Engineer: A lone tryptophan sits in a loop at this largely acidic site on the target, a DUF4432 family protein from Chloroflexota, and the binder is an 84-residue minibinder.

Target sequence: MTPFFNQTWDKAALLSRVGRIDQLAGIRLVEALEGKARGCRLLDVWTGSGLRFQVNADRALDLTFCEFQGIPVAWYSPAGEVHPSFYEPEGFGWLRSFTGGLLTTCGLDQFGVPSEDESQSFGLHGRISNTPADSLSQRSYWDGETYRLEISAVIRQAALFRENLVLRRKITTSLGASRIQIEDTVTNEGFEATPHMILYHFNLGFPLVSEYSRLQLNTQETLPRDEEALRGLAEWDRFQPPTPGYREQVFIHRPIPDPSGKATVAFHNPRLGLCVRWQYSTASLPYLMEWKMMGMGAYVVGVEPANCNGLGGRATTRMKGELPILQPGESRTYQIDFEVMPTKEGMEAAHEPDGD

Starting binder: GDDDFQRLYKIAKEMYEKFKKEADEDDPDDREVLQLFEELLESLEDASDDMSDDEKEKLYAEMKDALFVIVRKIQKIRRRKRKS

The two are predicted to dock like this:
Amino acid sequence: MTPFFNQTWDKAALLSRVGRIDQLAGIRLVEALEGKARGCRLLDVWTGSGLRFQVNADRALDLTFCEFQGIPVAWYSPAGEVHPSFYEPEGFGWLRSFTGGLLTTCGLDQFGVPSEDESQSFGLHGRISNTPADSLSQRSYWDGETYRLEISAVIRQAALFRENLVLRRKITTSLGASRIQIEDTVTNEGFEATPHMILYHFNLGFPLVSEYSRLQLNTQETLPRDEEALRGLAEWDRFQPPTPGYREQVFIHRPIPDPSGKATVAFHNPRLGLCVRWQYSTASLPYLMEWKMMGMGAYVVGVEPANCNGLGGRATTRMKGELPILQPGESRTYQIDFEVMPTKEGMEAAHEPDGD
Amino acid sequence: GDDDFQRLYKIAKEMYEKFKKEADEDDPDDREVLQLFEELLESLEDASDDMSDDEKEKLYAEMKDALFVIVRKIQKIRRRKRKS
């Protein structure tokens, strides 16, 4: 039985009402034809709940466009969608191809500020978000009474005589769902011990982001990245209208897991009546970075689970003794559940104990 | 150096004034936070030029830690008031 438009339906009942089930939910592969996006393979996904999102197969199978019932959820930078052939890897060149979108993956062996490590230069947030996927697969199928939608691919970050890191990503949802499930496995397919840093840069925009919005999580510790964030440390979970001359504030959270080992993070706008929620294991992603950017023309909240406290870049993280290393053949798995829901339901699901 | 203390003082003062605007003087938790800010600001004003670099570094770290304690208390008050 599938919940859909305030009713529950069996498979036969739904199939009798449509000529094709993709009238209600499906995946469509397209190619961008114009501007810097040209050549990007994009997968449009609609679930029938009002959730629509887009996956860029040429950008690490990241999520770009996202809306719920016509309401934008994701933030888009002024750069827009950019094909990897325009990527400038040095220093802060990454920003010229930073689309934003619902999710930009930073990694796989560097995130954070540009870094010099092991006689190599590493640009802002690493290379993975500008890496095209191989072995792209899409499946839409009935699993009993559930119509499942799946996208999967392999994203290899490799260079001769250097890293050989492979991200295997699977993105799943279903007919009637307002959720996106991401399952990632990163494997060192090289023969040398290799640093591994990953940060899931989720980007929320207007109208979900507003001065009425709140970020909710149970955190054991929240540290400012710098003095500017220190100025706003007491207000990390509160927001403001777009502000001239605003300087970004970045906060480093340590979420407290529930008894099953999972963090729950929610962002809601009570005036809009909409909430988004993340659930994931703190064992694999012990840090949550928050990017509070209340600027004119750059009005966004980043919600960024990460495997290490790595915003200072690879060399600094190594020097602190905190740099994760994958041995040859070793894998790490990351699972993130993202859901869009009415504020009332989202607030109840994201309940956090006071001062425990 | 001394510029570090002055920057921290300015930041703490701004945070104090912002909290003071929302504070309820009849709430004992709010009064505690106000008092802690006032003690912190006084300590930052009293920092001595005669201190060694090691002493200054240690004192600066202690003052930042005190500010973090104050912020945690503010967050706890806000959670409590949100439930009422």

How do they meet?

Analyst: Every structure and outcome here comes from prediction, with no binding measured. The binder's first helix faces target E227 and R231. Its third runs past target L230, L233 and A234 toward charged loop residues near that tryptophan, W236. Each variant is compared with the template, the best design so far.

Engineer: What does R7S/D65K/F68T/Q75R do?

Analyst: It ranks better and becomes the template. Binder Q75 only hydrogen-bonds to the target's A234 backbone. Arginine keeps that bond, lies against A234, W236 and D356, and forms a salt bridge with D237, a plausible fit for an acidic loop. S7 replaces a salt bridge to target E227 with a hydrogen bond, and binder Y60 gains one there too. T68 retains only L233 from phenylalanine's broader patch, while position 65 stays off the interface. No single substitution can take the credit.

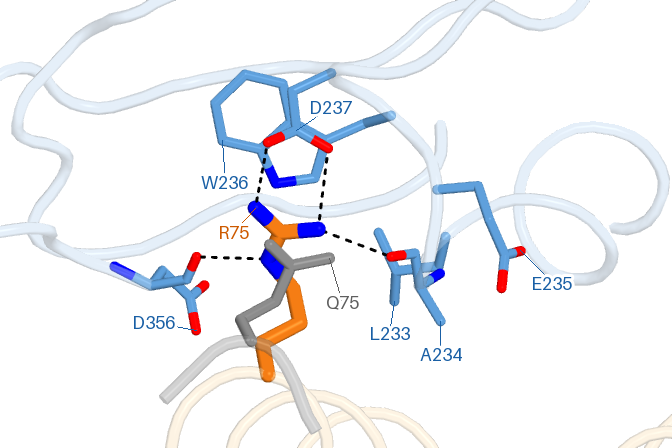
Q75R beside target L233 through D237 and D356, with the old side chain gray, the new one orange and target residues blue. Here and below, any dashes link polar atoms that lie close in one sampled model; only those that persist from model to model count as bonds in the text.

Engineer: And R78M, on the third helix?

Analyst: That is expected to reduce affinity. Arginine bonds to the target's A234 backbone and pairs with E235, whereas methionine just grazes A234. The position seems to need a charged, hydrogen-bonding tip.

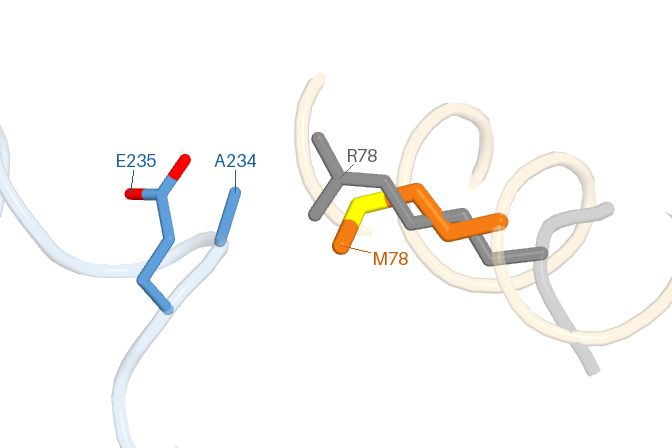
R78M with target A234 and E235.

Engineer: How does L8M fare in the first helix?

Analyst: It ranks worse. Leucine brushes target E227 and L230, and methionine holds neither. Binder D4 also ends up near the like-charged E227, which may contribute, though such small shifts explain little.

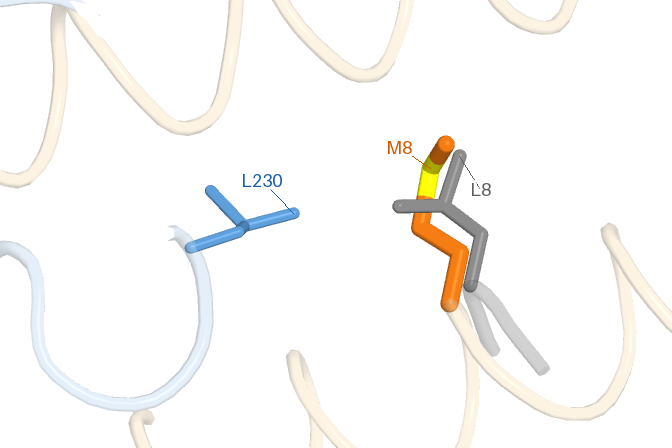
L8M with target L230.

Engineer: What about R79I?

Analyst: The variant is predicted to bind more weakly. Arginine rests on target D354 and bonds to the D356 backbone. Isoleucine, short and nonpolar, makes no lasting contact with that acidic tail, and a new bond from binder R72 to the target's Q220 backbone apparently cannot compensate.

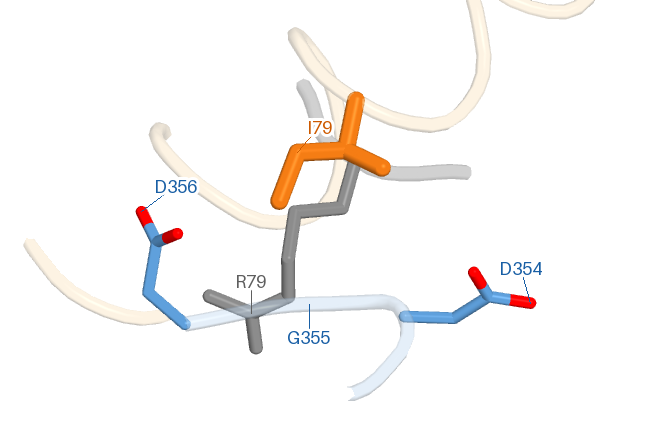
R79I with target D354, G355 and D356.

Engineer: What happens with K64F?

Analyst: It ranks far better and is carried forward. Lysine has no stable partner, but the phenyl ring settles against target P224, D226, E227 and L230. Covering proline, leucine and the nonpolar portions of the two acids probably drives the gain. Elsewhere, binder R72 reaches the target's T222 backbone and R79 pairs with E352, while a few contacts lapse, including R78's bond to A234.

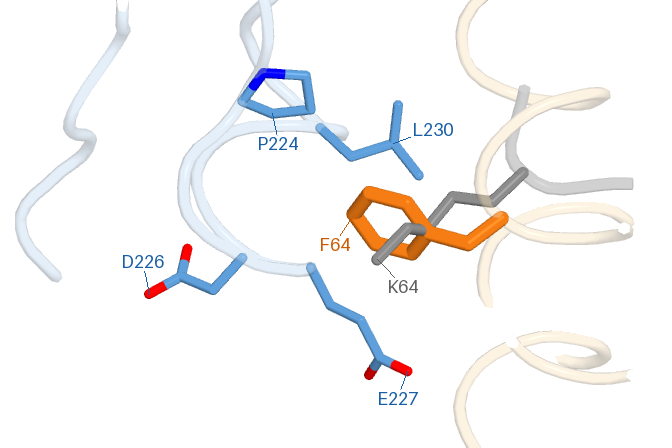
K64F with target P224, D226, E227 and L230.

Engineer: How does F64S/I74Y/K76L/R79L compare?

Analyst: It is computed to be highly unfavorable. No reliable pose emerges, so the new contacts are unknown. The variant removes the ring at 64 and R79's salt bridge to target E352, and alters two light contacts, I74 at A234 and K76 at the tail. Losing the ring is a likely factor, but is not isolated.

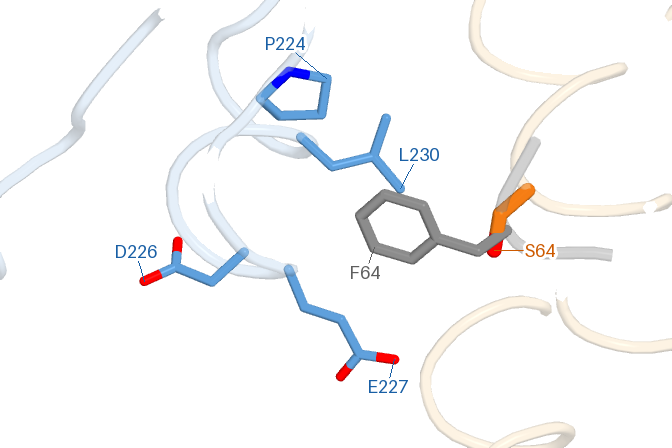
F64S with target P224, D226, E227 and L230.

Engineer: What is the effect of V71Q?

Analyst: It is expected to enhance affinity, and the template takes it up. Valine lies against target L233 and A234. Glutamine keeps L233 and adds hydrogen bonds to the backbone of L230 and R231, suggesting that its amide satisfies polar groups valine cannot. Binder T68 and I74 also settle against L233 and A234 respectively, and R79 pairs with D237.

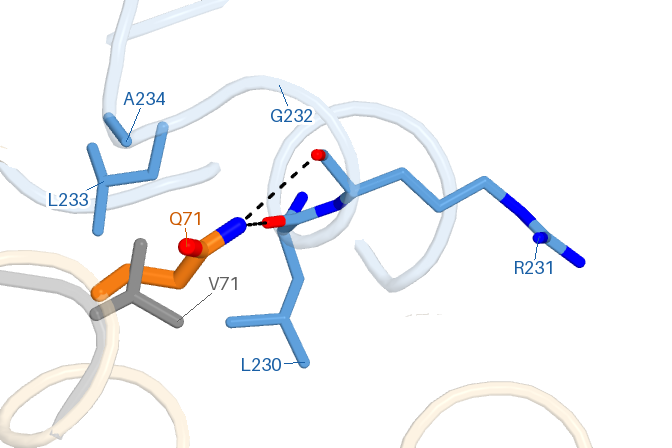
V71Q with target L230 through A234.

Engineer: And Y60F?

Analyst: Much weaker binding is predicted. The ring still touches target E227, but without the hydroxyl it cannot hydrogen-bond to it. That bond appears important, although binder R79's salt bridge to D237 goes too.

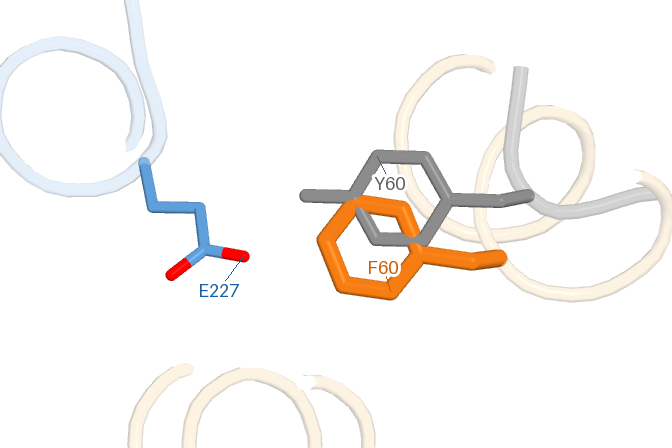
Y60F with target E227.

Engineer: What does P28A do in the second helix?

Analyst: The ranking is essentially unchanged, so the template stays. Neither proline nor alanine engages the target. Binder R79 again loses D237, here at no evident cost.

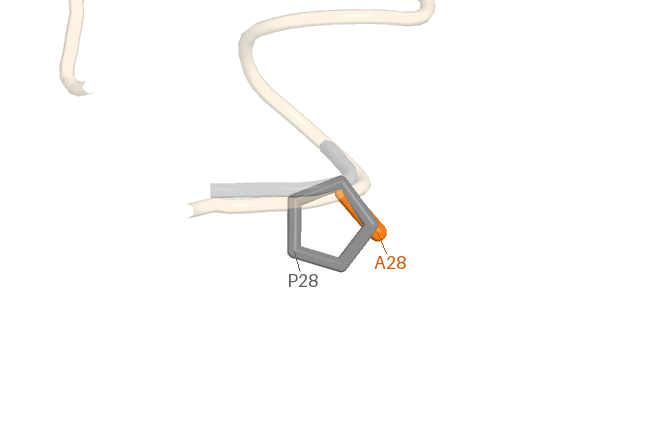
P28A, with no target residue near enough to draw.

Engineer: What about R79Q?

Analyst: It ranks about level and is not adopted. Glutamine gives up the salt bridge to target D237 and finds no replacement, so that pair looks dispensable. Isoleucine's earlier penalty may reflect its nonpolar character or the different template, in which arginine holds the tail.

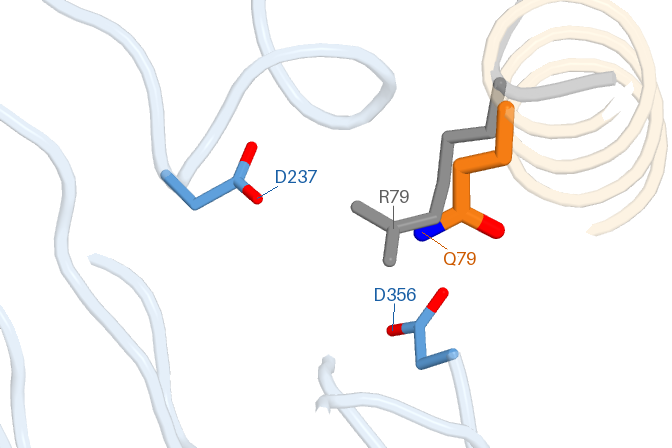
R79Q with target D237 and D356.

Engineer: How does E14D/F64L/T68N/R82Y come out?

Analyst: It ranks far worse, with no trustworthy placement on the target. In the template, binder E14 pairs with R231, F64 covers the P224 patch, T68 touches L233 and R82 pairs with E235. Disturbing all of these together leaves the cause unresolved.

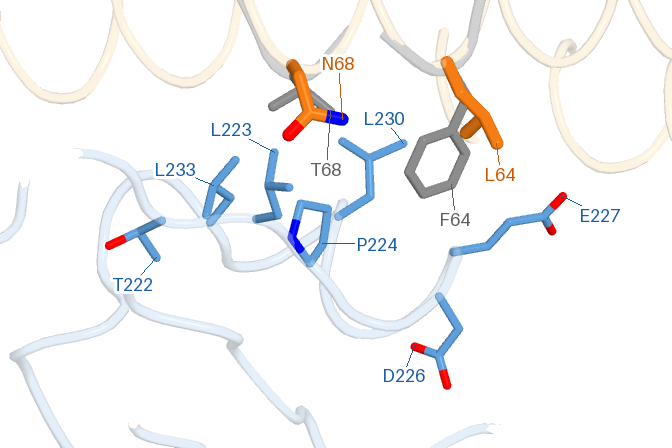
F64L and T68N, with the variant laid onto the earlier design's pose, beside target T222, L223, P224, D226, E227, L230 and L233.

Engineer: And F64Y?

Analyst: It is computed to be unfavorable. Tyrosine keeps phenylalanine's partners and adds a hydrogen bond to the target's D226 backbone, so the contacts alone do not explain the loss. Perhaps shedding water from the hydroxyl costs more than the bond returns.

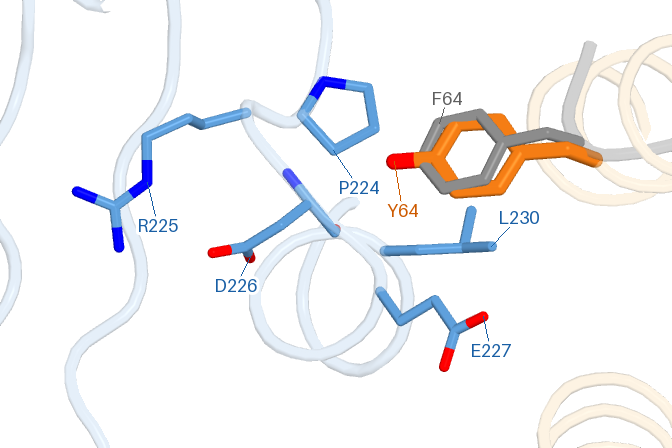
F64Y with target P224 through E227 and L230.

Engineer: What does D4E/F64Y/Q71L/I74V give?

Analyst: This combination ranks worse. Y64 makes the same contacts as before. L71 lies against target L230 and L233 but forfeits glutamine's backbone bonds, V74 has less hold on A234, and position 4 still only skims E227. Binder M15 gains contact with R231. Since F64Y is unfavorable alone, the others' share is unclear.

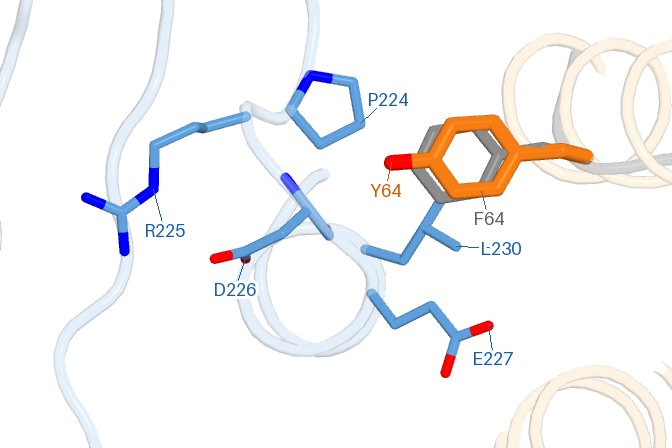
F64Y in the combined variant, with target P224 through E227 and L230.

Engineer: How about D4R/M15L/S52P/R72L?

Analyst: It is predicted to bind more tightly and becomes the template. L72 trades arginine's bond to the target's T222 backbone for nonpolar contact with L233. L15 rests against R231, where methionine only brushes L230. R4 removes a negative charge near E227 but hardly touches it, and loop position 52 remains out of contact. The added packing may explain the gain, though no substitution is tested alone.

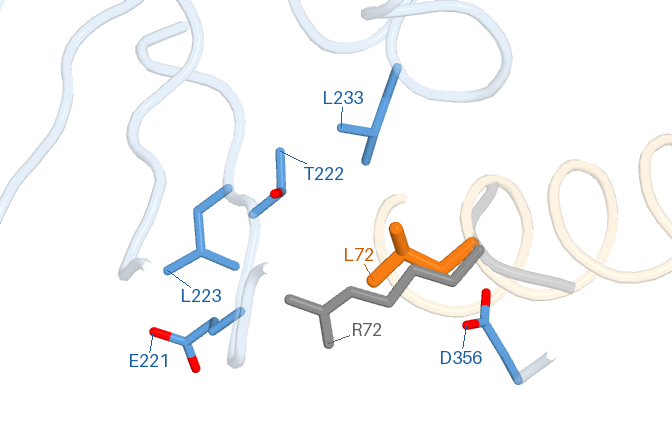
R72L with target E221, T222, L223, L233 and D356.

Engineer: What happens with Q71W?

Analyst: A large reduction in affinity is expected. Tryptophan keeps the bond to the target's L230 backbone and touches L233 and A234, but loses the R231 bond. Binder I74 also comes off A234, and R82 loses its packing against R238. The bulky ring may be displacing its neighbors.

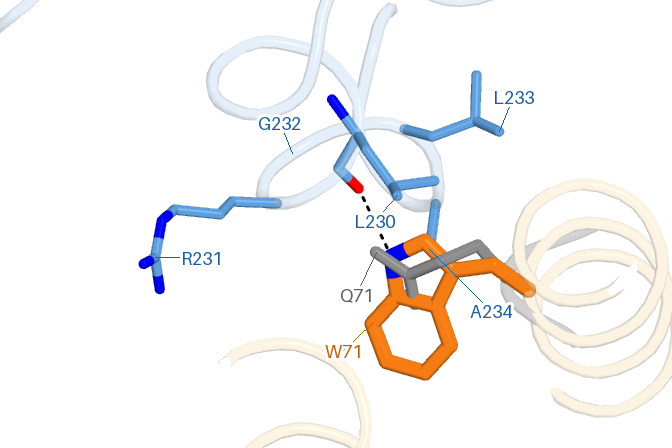
Q71W with target L230 through A234.

Engineer: And K83A, near the binder's C-terminus?

Analyst: It makes no appreciable difference to the ranking, so lysine stays. Alanine drops a hydrogen bond to the target's D354 backbone, which presumably contributes little at this edge of the interface.

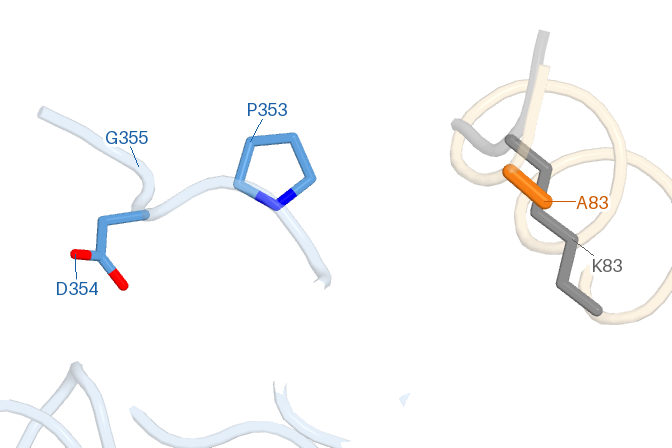
K83A with target P353, D354 and G355.

Engineer: What about L8I/L15T/R75K/R82M?

Analyst: That variant ranks worse. K75 still touches target A234 and W236 and pairs with D237, but lacks arginine's backbone bond. T15 largely withdraws from R231, M82 loses the E235 salt bridge, and I8 makes the same faint contacts as leucine. Binder K18 picks up E235 and R79 touches P353, evidently too little to offset the combined losses.

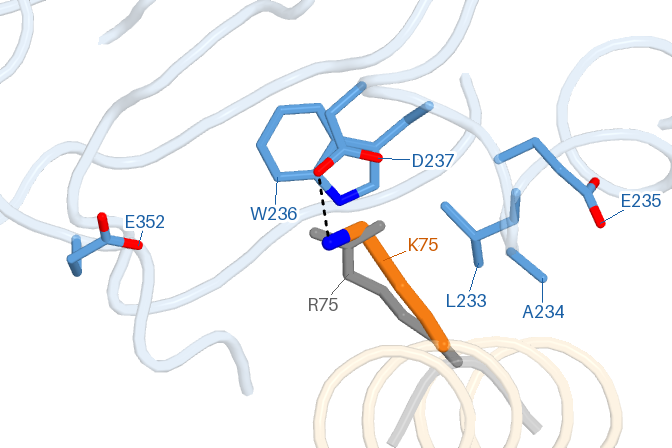
R75K with target L233 through D237 and E352.

Engineer: Which design is best overall?

Analyst: The template carrying D4R/R7S/M15L/S52P/K64F/D65K/F68T/V71Q/R72L/Q75R. It ranks far better than the start, and its predicted interface is confident.

Final binder: GDDRFQSLYKIAKELYEKFKKEADEDDPDDREVLQLFEELLESLEDASDDMPDDEKEKLYAEMFKALTVIQLKIRKIRRRKRKS

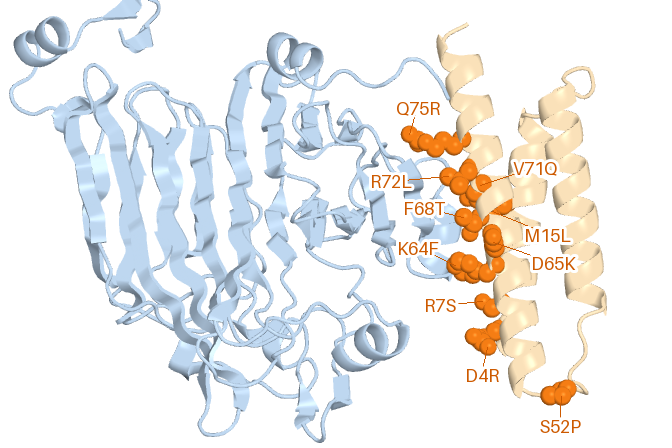
The final complex, target pale blue and binder pale orange, with side chains that differ from the start as orange spheres.

Engineer: So what does this target want from a binder?

Analyst: The predictions favor phenylalanine at binder 64 over target P224 and L230, tyrosine at 60 bonding to E227, glutamine at 71 meeting the L230 and R231 backbone, and arginine at 78 facing E235. Leucine at 8 is preferred to methionine. Arginine at 75 beside W236 and D237, and leucines at 15 and 72 against R231 and L233, have support only from combined substitutions. Positions 28 and 83 tolerate alanine, and 79 tolerates glutamine.

The predictions disfavor removing the hydroxyl at 60, adding one at 64, a bulky ring at 71, and nonpolar replacements for the arginines at 78 and 79.